Changes to an antibody Fv against a Chloroflexota ArsR/SmtB family transcription factor

A lone histidine near the end of a helix stands out in the site studied here, among acidic and hydrophobic residues of helices and loops. The target was a metalloregulator of the ArsR/SmtB transcription factor family from Chloroflexota, and the binder was an antibody Fv. All structures and changes in binding were predicted, and none was measured.

Target sequence: MNPVQLDADRLAAMLRALSNPVRLEIIRTLAHVGEQQCIDLTRETDLAQSTVSEHLRVLKDAGLIQPCGPGPRSGYCIRADALLWLKQALIAL

Starting design: VH: QVQLKESGPGLVAPSQSLSITCTVSGFSLKYADVSWIRQPPGKGLEWLGVILGIGFKFYNSAFLSRLSISKDNSKSQVFLKMNSLQTDDTAIYYCVRIEGGGLDVWGAGTTVTVSS VL: DVLMTQTPLSLPVSLGDQASISCRSSQSLVNINGDNLLEWYLQKPGQSPQLLIYKASNRFSGVPDRFSGSGSGTDFTLKINRVEAEDLGLYYCFQNSGASRTFGGGTKLEIK

The predicted pose of the binder on its target:
Amino acid sequence: MNPVQLDADRLAAMLRALSNPVRLEIIRTLAHVGEQQCIDLTRETDLAQSTVSEHLRVLKDAGLIQPCGPGPRSGYCIRADALLWLKQALIAL
Amino acid sequence: QVQLKESGPGLVAPSQSLSITCTVSGFSLKYADVSWIRQPPGKGLEWLGVILGIGFKFYNSAFLSRLSISKDNSKSQVFLKMNSLQTDDTAIYYCVRIEGGGLDVWGAGTTVTVSS
Amino acid sequence: DVLMTQTPLSLPVSLGDQASISCRSSQSLVNINGDNLLEWYLQKPGQSPQLLIYKASNRFSGVPDRFSGSGSGTDFTLKINRVEAEDLGLYYCFQNSGASRTFGGGTKLEIK
Repeated sequence: MNPVQLDADRLAAMLRALSNPVRLEIIRTLAHVGEQQCIDLTRETDLAQSTVSEHLRVLKDAGLIQPCGPGPRSGYCIRADALLWLKQALIAL
Repeated sequence: QVQLKESGPGLVAPSQSLSITCTVSGFSLKYADVSWIRQPPGKGLEWLGVILGIGFKFYNSAFLSRLSISKDNSKSQVFLKMNSLQTDDTAIYYCVRIEGGGLDVWGAGTTVTVSS
Repeated sequence: DVLMTQTPLSLPVSLGDQASISCRSSQSLVNINGDNLLEWYLQKPGQSPQLLIYKASNRFSGVPDRFSGSGSGTDFTLKINRVEAEDLGLYYCFQNSGASRTFGGGTKLEIK
């Protein structure tokens, strides 16, 4: 018997946030550049700014990314601890 | 087979804009990233920027104010536009696919000469 | 921006020699998965560059096993165990660890 229960609510929330191709690509991009780099994805895209901002909000609310950067800019970086937790939770299924 | 082919103006006057078209075949731009790279005569390689499959773009910071990358997935074309050309923008320009961990398939390049 | 310093600038060798090219980055190239995002390219005379090594040590498909990459963090090395005439050209390291990417200055491998 597994003595530690999986946090199914957290896992389900993260999986819902990732069930979209744009959000998957945002995560791949931010994971690629690493948690030390703050990226403003709304500036350098053919996607509508409001659409990208909504995707970023969904990922932030799921705890996968965090706001960062100096001054008034809205940039984001990966939450490496959250991504590691997600990977390990999927392995434990 | 995977191919990329650059088509550019050859000769451009200073202060004008450069437009290069990269036509690809053997893969879908929807699912692939493409970088632009240049090589001035007798000099090394210089990374210019990338457009991702879903359309996000990143640029070399030295070119951010005058460089634009775009694409048309239905035409299998990637576009490079660079404004305010000077003679030191003379180079061979490459479009390159990113797959298999790196810049795996290169175009043959197109030479652009910036001269009055 | 990540500065890439590549040495030597020119490397004359005899056929059959071992050749070694160094690449140093101004900051670590390790991503969150522990991969070193450093690549090596060869540009033969009159040709477009070709990928040799990715993630510091993985040979790309079709690359002979006399090519090997090593190193981590900020210091990387490309070795050619027994140089052949077809290995002649310009070698570049390339960092792919961030949004901005950077080539090293290049090394010319010349047969003495």

Numbering runs sequentially along each chain, without an antibody numbering scheme. Binder residues are labelled heavy-chain or light-chain, and each mutant was made from and compared with the best design so far.

Mutant 1. Light-chain asparagine 96, in CDR-L3, was changed to histidine. The asparagine had made a backbone hydrogen bond to target His32. The prediction was that this weakened binding. No reliable complex emerged, so the cause was uncertain, although the larger ring may have fitted poorly in the loop.

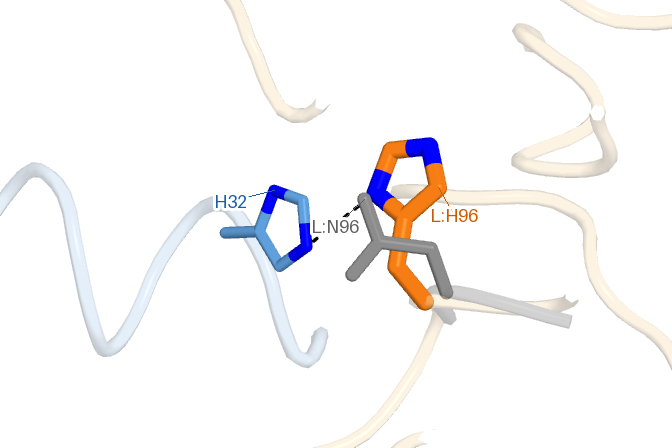
Light-chain asparagine 96 to histidine near target His32, with the old side chain gray, the new one orange and target residues blue. The close-ups each come from a single predicted structure, whose polar contacts are dashed; some don't hold up in repeat predictions, and the text doesn't count them.

Mutant 2. Heavy-chain phenylalanine 58, which lay in CDR-H2 against target Thr29 and Ile39, was changed to threonine. Predicted binding went down sharply. The mutant could not be placed on the target with confidence. A short, polar side chain probably could not cover the surface that the ring had buried.

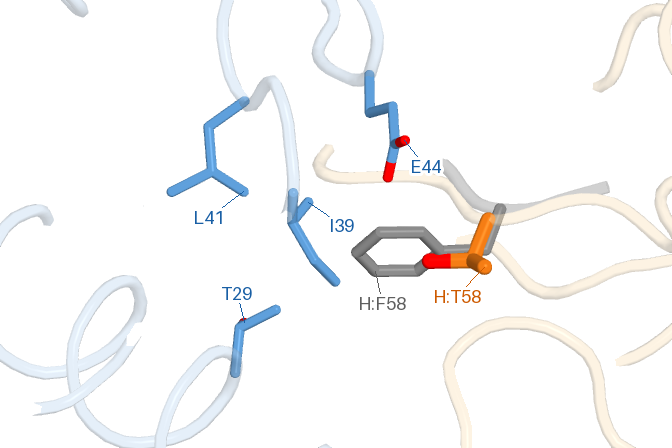
Heavy-chain phenylalanine 58 to threonine, with target Thr29, Ile39, Leu41 and Glu44.

Mutant 3. Heavy-chain isoleucine 51 to leucine, leucine 52 to isoleucine and glycine 55 to tyrosine, all in CDR-H2, were combined with light-chain serine 97 to threonine in CDR-L3. The old residues had only grazed the target: the isoleucine at Asp46, the leucine at Glu25 and Thr29, the glycine at Glu44 to Asp46, and the serine at His32, Val33 and Gln37. The set was a predicted upgrade to binding and was carried forward. Heavy-chain Tyr55 packed against target Pro21, Val22, Glu25 and Leu47, with backbone hydrogen bonds to Glu25 and Thr45. Light-chain Thr97 hydrogen-bonded to target Gly34 and Gln37, while the other new residues made little contact. Covering a hydrophobic patch with tyrosine was a plausible reason, but no single change was isolated.

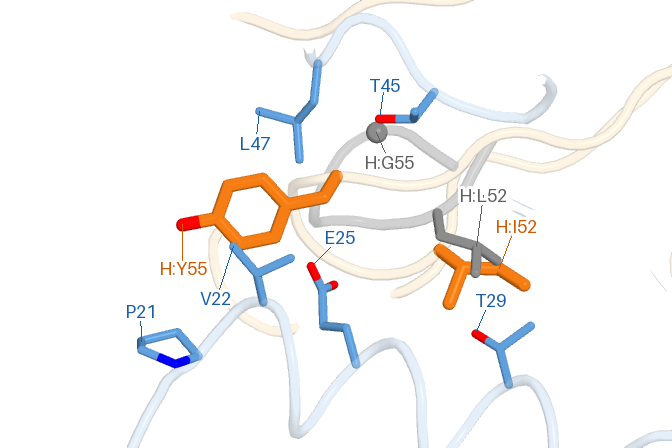
Heavy-chain glycine 55 to tyrosine and leucine 52 to isoleucine, with target Pro21, Val22, Glu25, Thr29, Thr45 and Leu47.

Mutant 4. Light-chain asparagine 31, which sat in CDR-L1 in loose contact with target Ala31 to Gly34, was changed to tyrosine. Binding dropped in the model. The tyrosine only brushed target Leu30, Glu35 and Ile78, and light-chain Leu37 lost its packing against target His32. The ring was probably too bulky and displaced the loop.

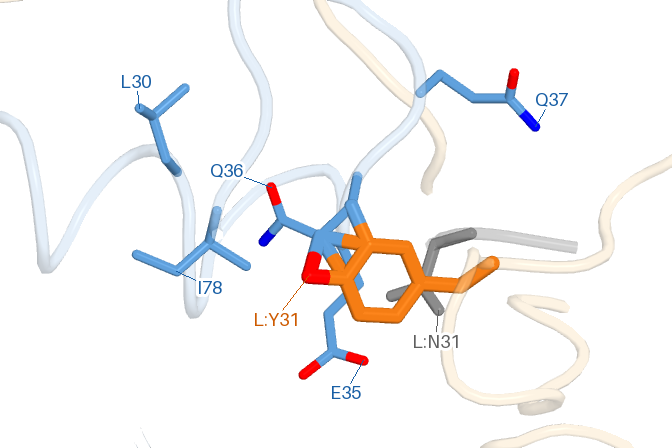
Light-chain asparagine 31 to tyrosine, with the old binder laid onto the new pose, near target Leu30, Glu35 and Ile78.

Mutant 5. Heavy-chain phenylalanine 56 was changed to tyrosine. Its ring had nestled among target Glu25, Ile26, Leu41 and Thr45. Binding was expected to weaken greatly, and no dependable pose was found. Since tyrosine adds only a hydroxyl, this largely hydrophobic pocket probably lacked room or a polar partner for it.

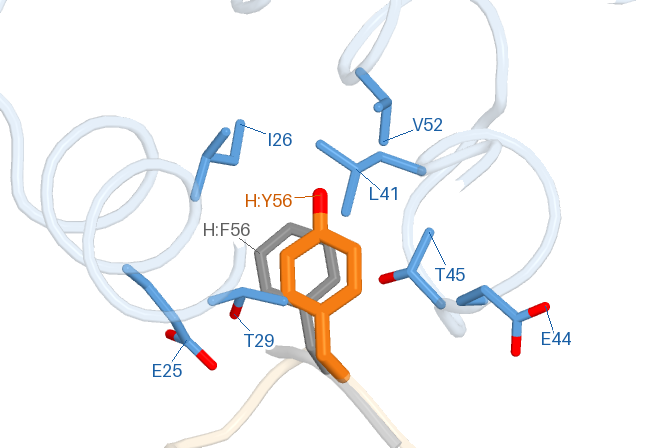
Heavy-chain phenylalanine 56 to tyrosine, with target Glu25, Ile26, Leu41, Thr45 and Val52.

Mutant 6. Heavy-chain phenylalanine 58 to histidine was combined with light-chain leucine 37 to phenylalanine, glycine 98 to leucine and arginine 101 to tyrosine. The phenylalanine had covered target Thr29, Leu41 and Glu44, the leucine had rested on His32, and the glycine and arginine had grazed Gln37 and His32, respectively. Computed binding went down. Heavy-chain His58 hydrogen-bonded to target Glu44 but no longer packed on Thr29 or Leu41. Light-chain Leu98 gained packing against target Thr29, His32 and Val33, whereas light-chain Phe37 and Tyr101 made no lasting contact. The lost packing may have outweighed the gains, though no one change could be blamed.

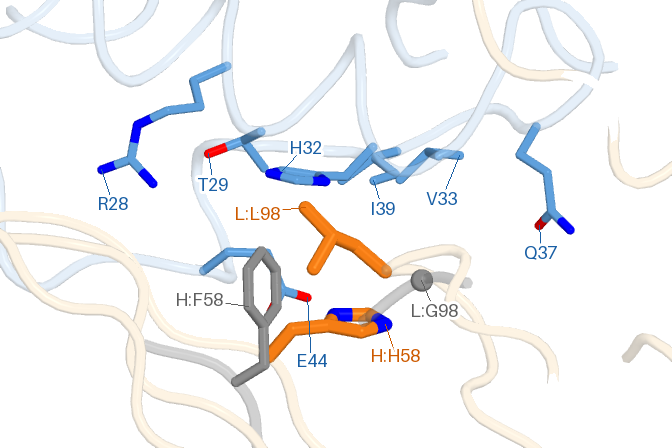
Heavy-chain phenylalanine 58 to histidine and light-chain glycine 98 to leucine, with target Thr29, His32, Val33, Gln37, Ile39 and Glu44.

Mutant 7. Light-chain isoleucine 32, which lay in CDR-L1 against target Ala31 and Ile78, was changed to valine. This counted as an upgrade to modelled binding and was kept. The valine retained those contacts and also reached target Glu35 and Ala80. Being smaller but still hydrophobic, it probably settled more closely into this patch.

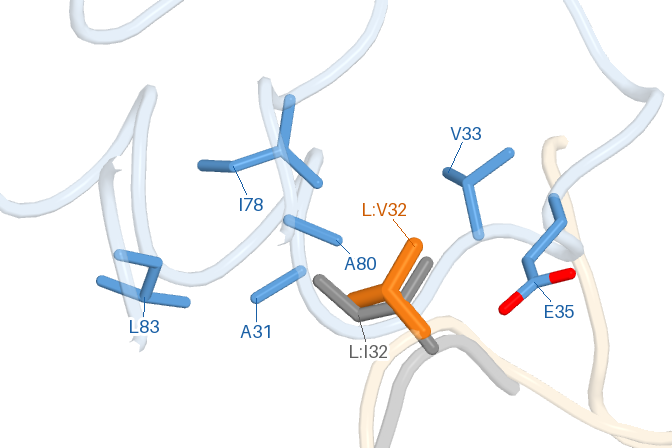
Light-chain isoleucine 32 to valine, with target Ala31, Glu35, Ile78 and Ala80.

Mutant 8. Heavy-chain aspartate 33 to glycine, in CDR-H1, was paired with light-chain valine 30 to isoleucine. The aspartate had formed a salt bridge with target Arg28, and the valine had lightly touched Gly34 and Glu35. Binding fell, according to the model. The glycine made no stable contact, the isoleucine only skimmed target Gln36, and heavy-chain Phe58 lost its packing on target Leu41. Removal of the salt bridge may have contributed, but neither change was tested alone.

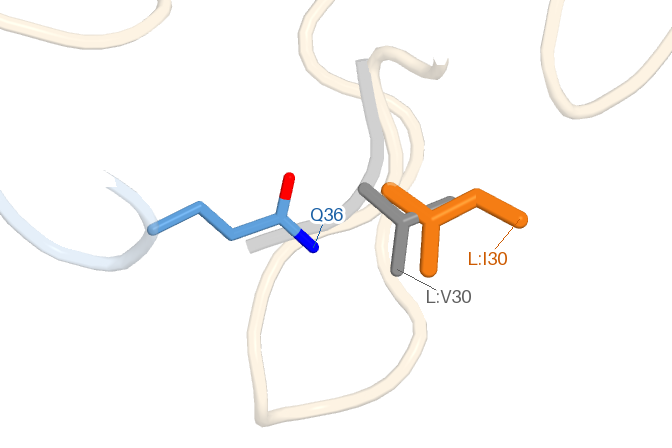
Light-chain valine 30 to isoleucine, with the old binder laid onto the new pose, near target Gln36.

Mutant 9. Heavy-chain tyrosine 55 to glycine and light-chain threonine 97 to serine restored two starting residues. The tyrosine had covered target Pro21, Val22, Glu25 and Leu47, and the threonine had hydrogen-bonded to Gln37. The forecast was weaker binding. Both replacements made only marginal contact, and heavy-chain Ile54 lost a backbone hydrogen bond to target Glu25. Uncovering the hydrophobic patch was a likely cause, although the serine could have shared in the loss.

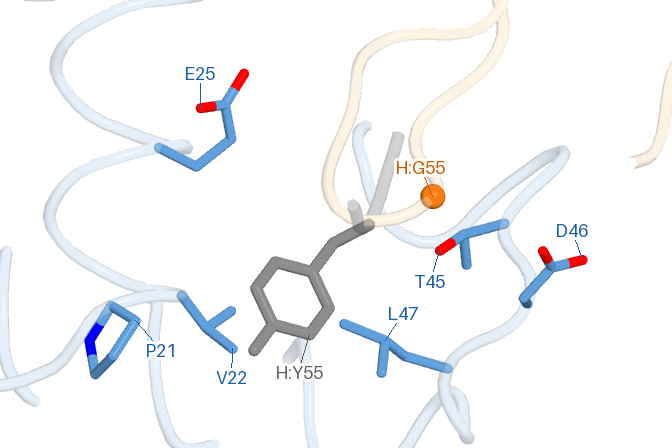
Heavy-chain tyrosine 55 to glycine, with target Pro21, Val22, Glu25, Thr45, Asp46 and Leu47.

Mutant 10. Heavy-chain aspartate 33 to glutamine and phenylalanine 58 to methionine were combined with light-chain asparagine 31 to leucine and threonine 97 to asparagine. In that order, the old residues had paired with target Arg28, covered Thr29, Ile39, Leu41 and Glu44, grazed Ala31 to Glu35, and hydrogen-bonded to Gln37. Predicted binding went down steeply. Heavy-chain Met58 packed against target Val33 instead, and the other new residues made only faint contact. Light-chain Val32 and Leu37 also lost packing. The combined loss of a ring, a salt bridge and a hydrogen bond probably loosened both chains.

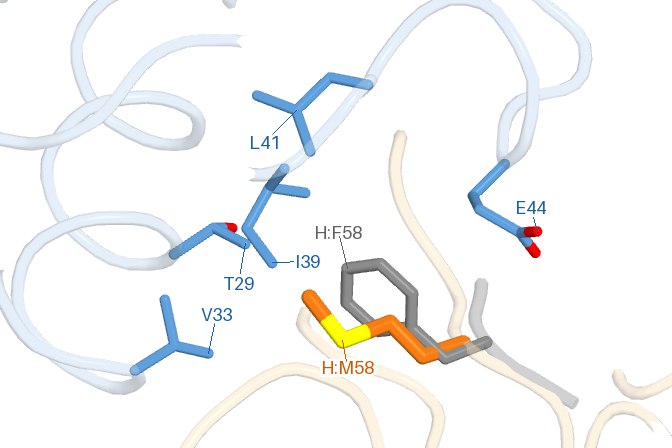
Heavy-chain phenylalanine 58 to methionine, with target Thr29, Val33, Ile39, Leu41 and Glu44.

Mutant 11. Heavy-chain tyrosine 59 to arginine was paired with light-chain threonine 97 to serine. The tyrosine had made no consistent contact, and the threonine had hydrogen-bonded to target Gln37. The pair was a computed upgrade to binding and was carried forward. The arginine lightly touched target Arg43 and Glu44, and the serine made a backbone-to-backbone hydrogen bond with Gly34. Heavy-chain Phe56 and light-chain Asn31 gained hydrogen bonds to target Glu25 and His32, respectively. Positive charge may have suited the acidic loop, but the two effects were not separated. The serine's presence here pointed to the missing tyrosine as the likelier problem in mutant 9.

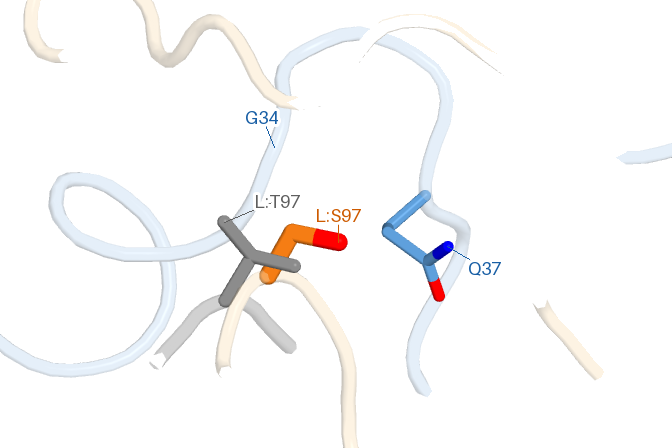
Light-chain threonine 97 to serine, with target Gly34 and Gln37.

Mutant 12. Heavy-chain isoleucine 54 to lysine was paired with heavy-chain arginine 59 to asparagine. The isoleucine had made a backbone hydrogen bond to target Glu25, and the arginine had brushed Arg43 and Glu44. Modelled binding dropped. The lysine kept the backbone bond but formed no salt bridge, and the asparagine grazed target Glu44. The contacts changed too little to explain the result.

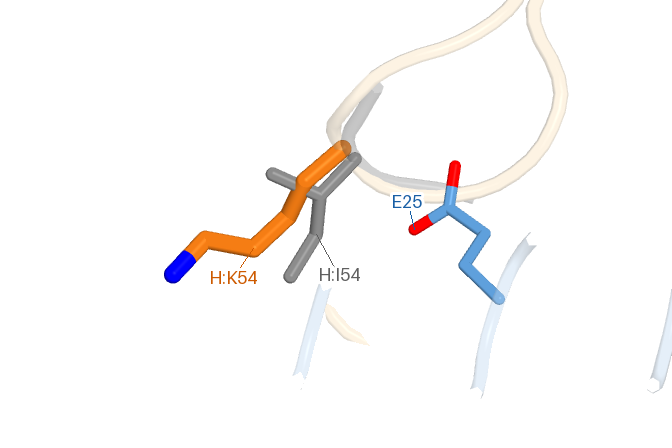
Heavy-chain isoleucine 54 to lysine, with target Glu25.

Mutant 13. Light-chain serine 97, whose backbone was hydrogen-bonded to that of target Gly34, was changed to alanine. The prediction was that binding stayed about the same, and the serine was retained. Alanine made the same bond, suggesting that the hydroxyl contributed little.

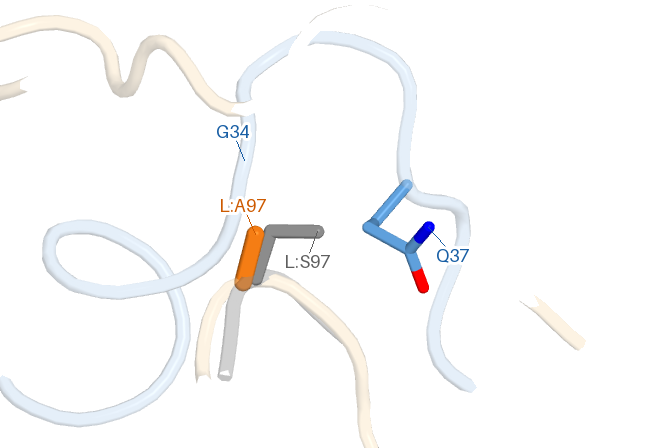
Light-chain serine 97 to alanine, with target Gly34 and Gln37.

Mutant 14. Heavy-chain lysine 57 was changed to leucine. The lysine had formed a salt bridge with target Asp46 and a backbone-to-backbone hydrogen bond with Glu44. Computed binding went down by a wide margin. Leucine kept the backbone bond but lost the salt bridge, and some contacts elsewhere with target Glu25 and His32 disappeared. The charge pair had probably helped anchor CDR-H2 to the acidic loop.

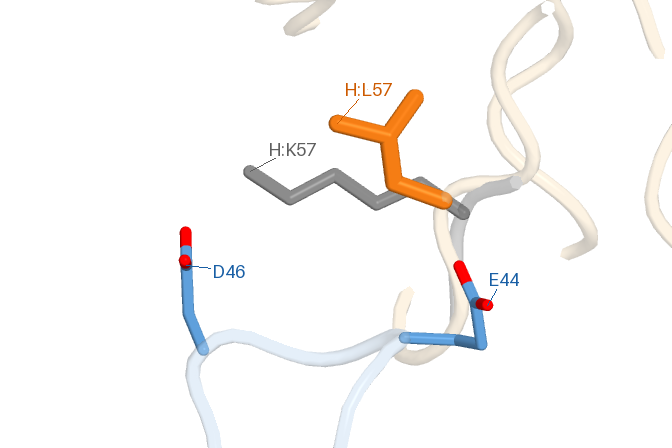
Heavy-chain lysine 57 to leucine, with target Glu44 and Asp46.

Mutant 15. Heavy-chain valine 34 to phenylalanine was paired with heavy-chain tyrosine 55 to glycine. The valine had no regular contact with the target, while the tyrosine had covered Pro21, Val22, Glu25 and Leu47. The pair amounted to a large predicted downgrade to binding. The phenylalanine made no steady contact, and the glycine offered only a backbone hydrogen bond to target Asp46. Heavy-chain Ile54 and Phe56 lost their backbone bonds to target Glu25. This again suggested that the tyrosine mattered, although the bulky phenylalanine may also have disturbed the heavy chain.

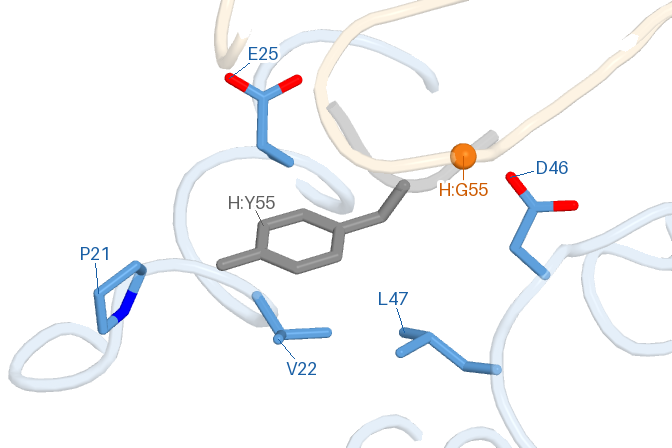
Heavy-chain tyrosine 55 to glycine, with target Pro21, Val22, Glu25, Asp46 and Leu47.

Mutant 11 was the best design overall, with a confidently modelled interface and far better predicted binding than the start. It carried heavy-chain Leu51, Ile52, Tyr55 and Arg59 and light-chain Val32, with light-chain position 97 back at serine.

Final design: VH: QVQLKESGPGLVAPSQSLSITCTVSGFSLKYADVSWIRQPPGKGLEWLGVLIGIYFKFRNSAFLSRLSISKDNSKSQVFLKMNSLQTDDTAIYYCVRIEGGGLDVWGAGTTVTVSS VL: DVLMTQTPLSLPVSLGDQASISCRSSQSLVNVNGDNLLEWYLQKPGQSPQLLIYKASNRFSGVPDRFSGSGSGTDFTLKINRVEAEDLGLYYCFQNSGASRTFGGGTKLEIK

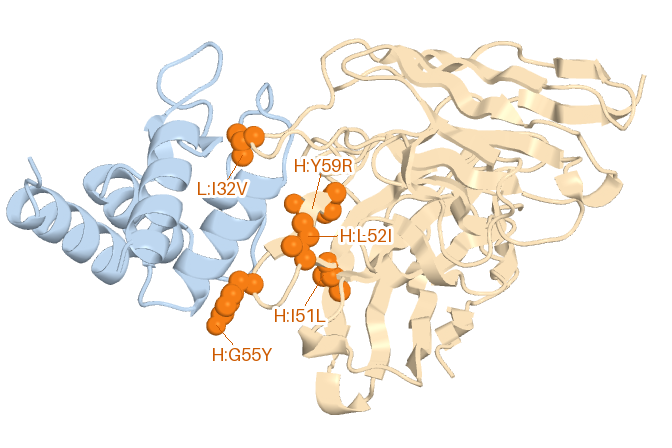
The whole final complex, with the target pale blue, the binder pale orange and side chains that differ from the start as orange spheres.

The predictions favored an interface built on heavy-chain CDR-H2: Tyr55 over target Pro21, Val22 and Leu47, Phe56 against Ile26 and Leu41, and Phe58 across Thr29 and Ile39. A positive charge at heavy-chain position 57, paired with target Asp46, was strongly preferred. Heavy-chain Asp33 and Arg59 appeared worth keeping, though neither was tested alone. In the light chain, the predictions favored compact residues: Val32 against target Ala31, Ile78 and Ala80, Asn31 and Asn96 beside His32, and serine or alanine at position 97, whose backbone bonded to Gly34. They disfavored glycine at heavy-chain position 55, an added hydroxyl at 56, loss of the charge at 57, every replacement tried at 58, and the rings tried at light-chain positions 31 and 96.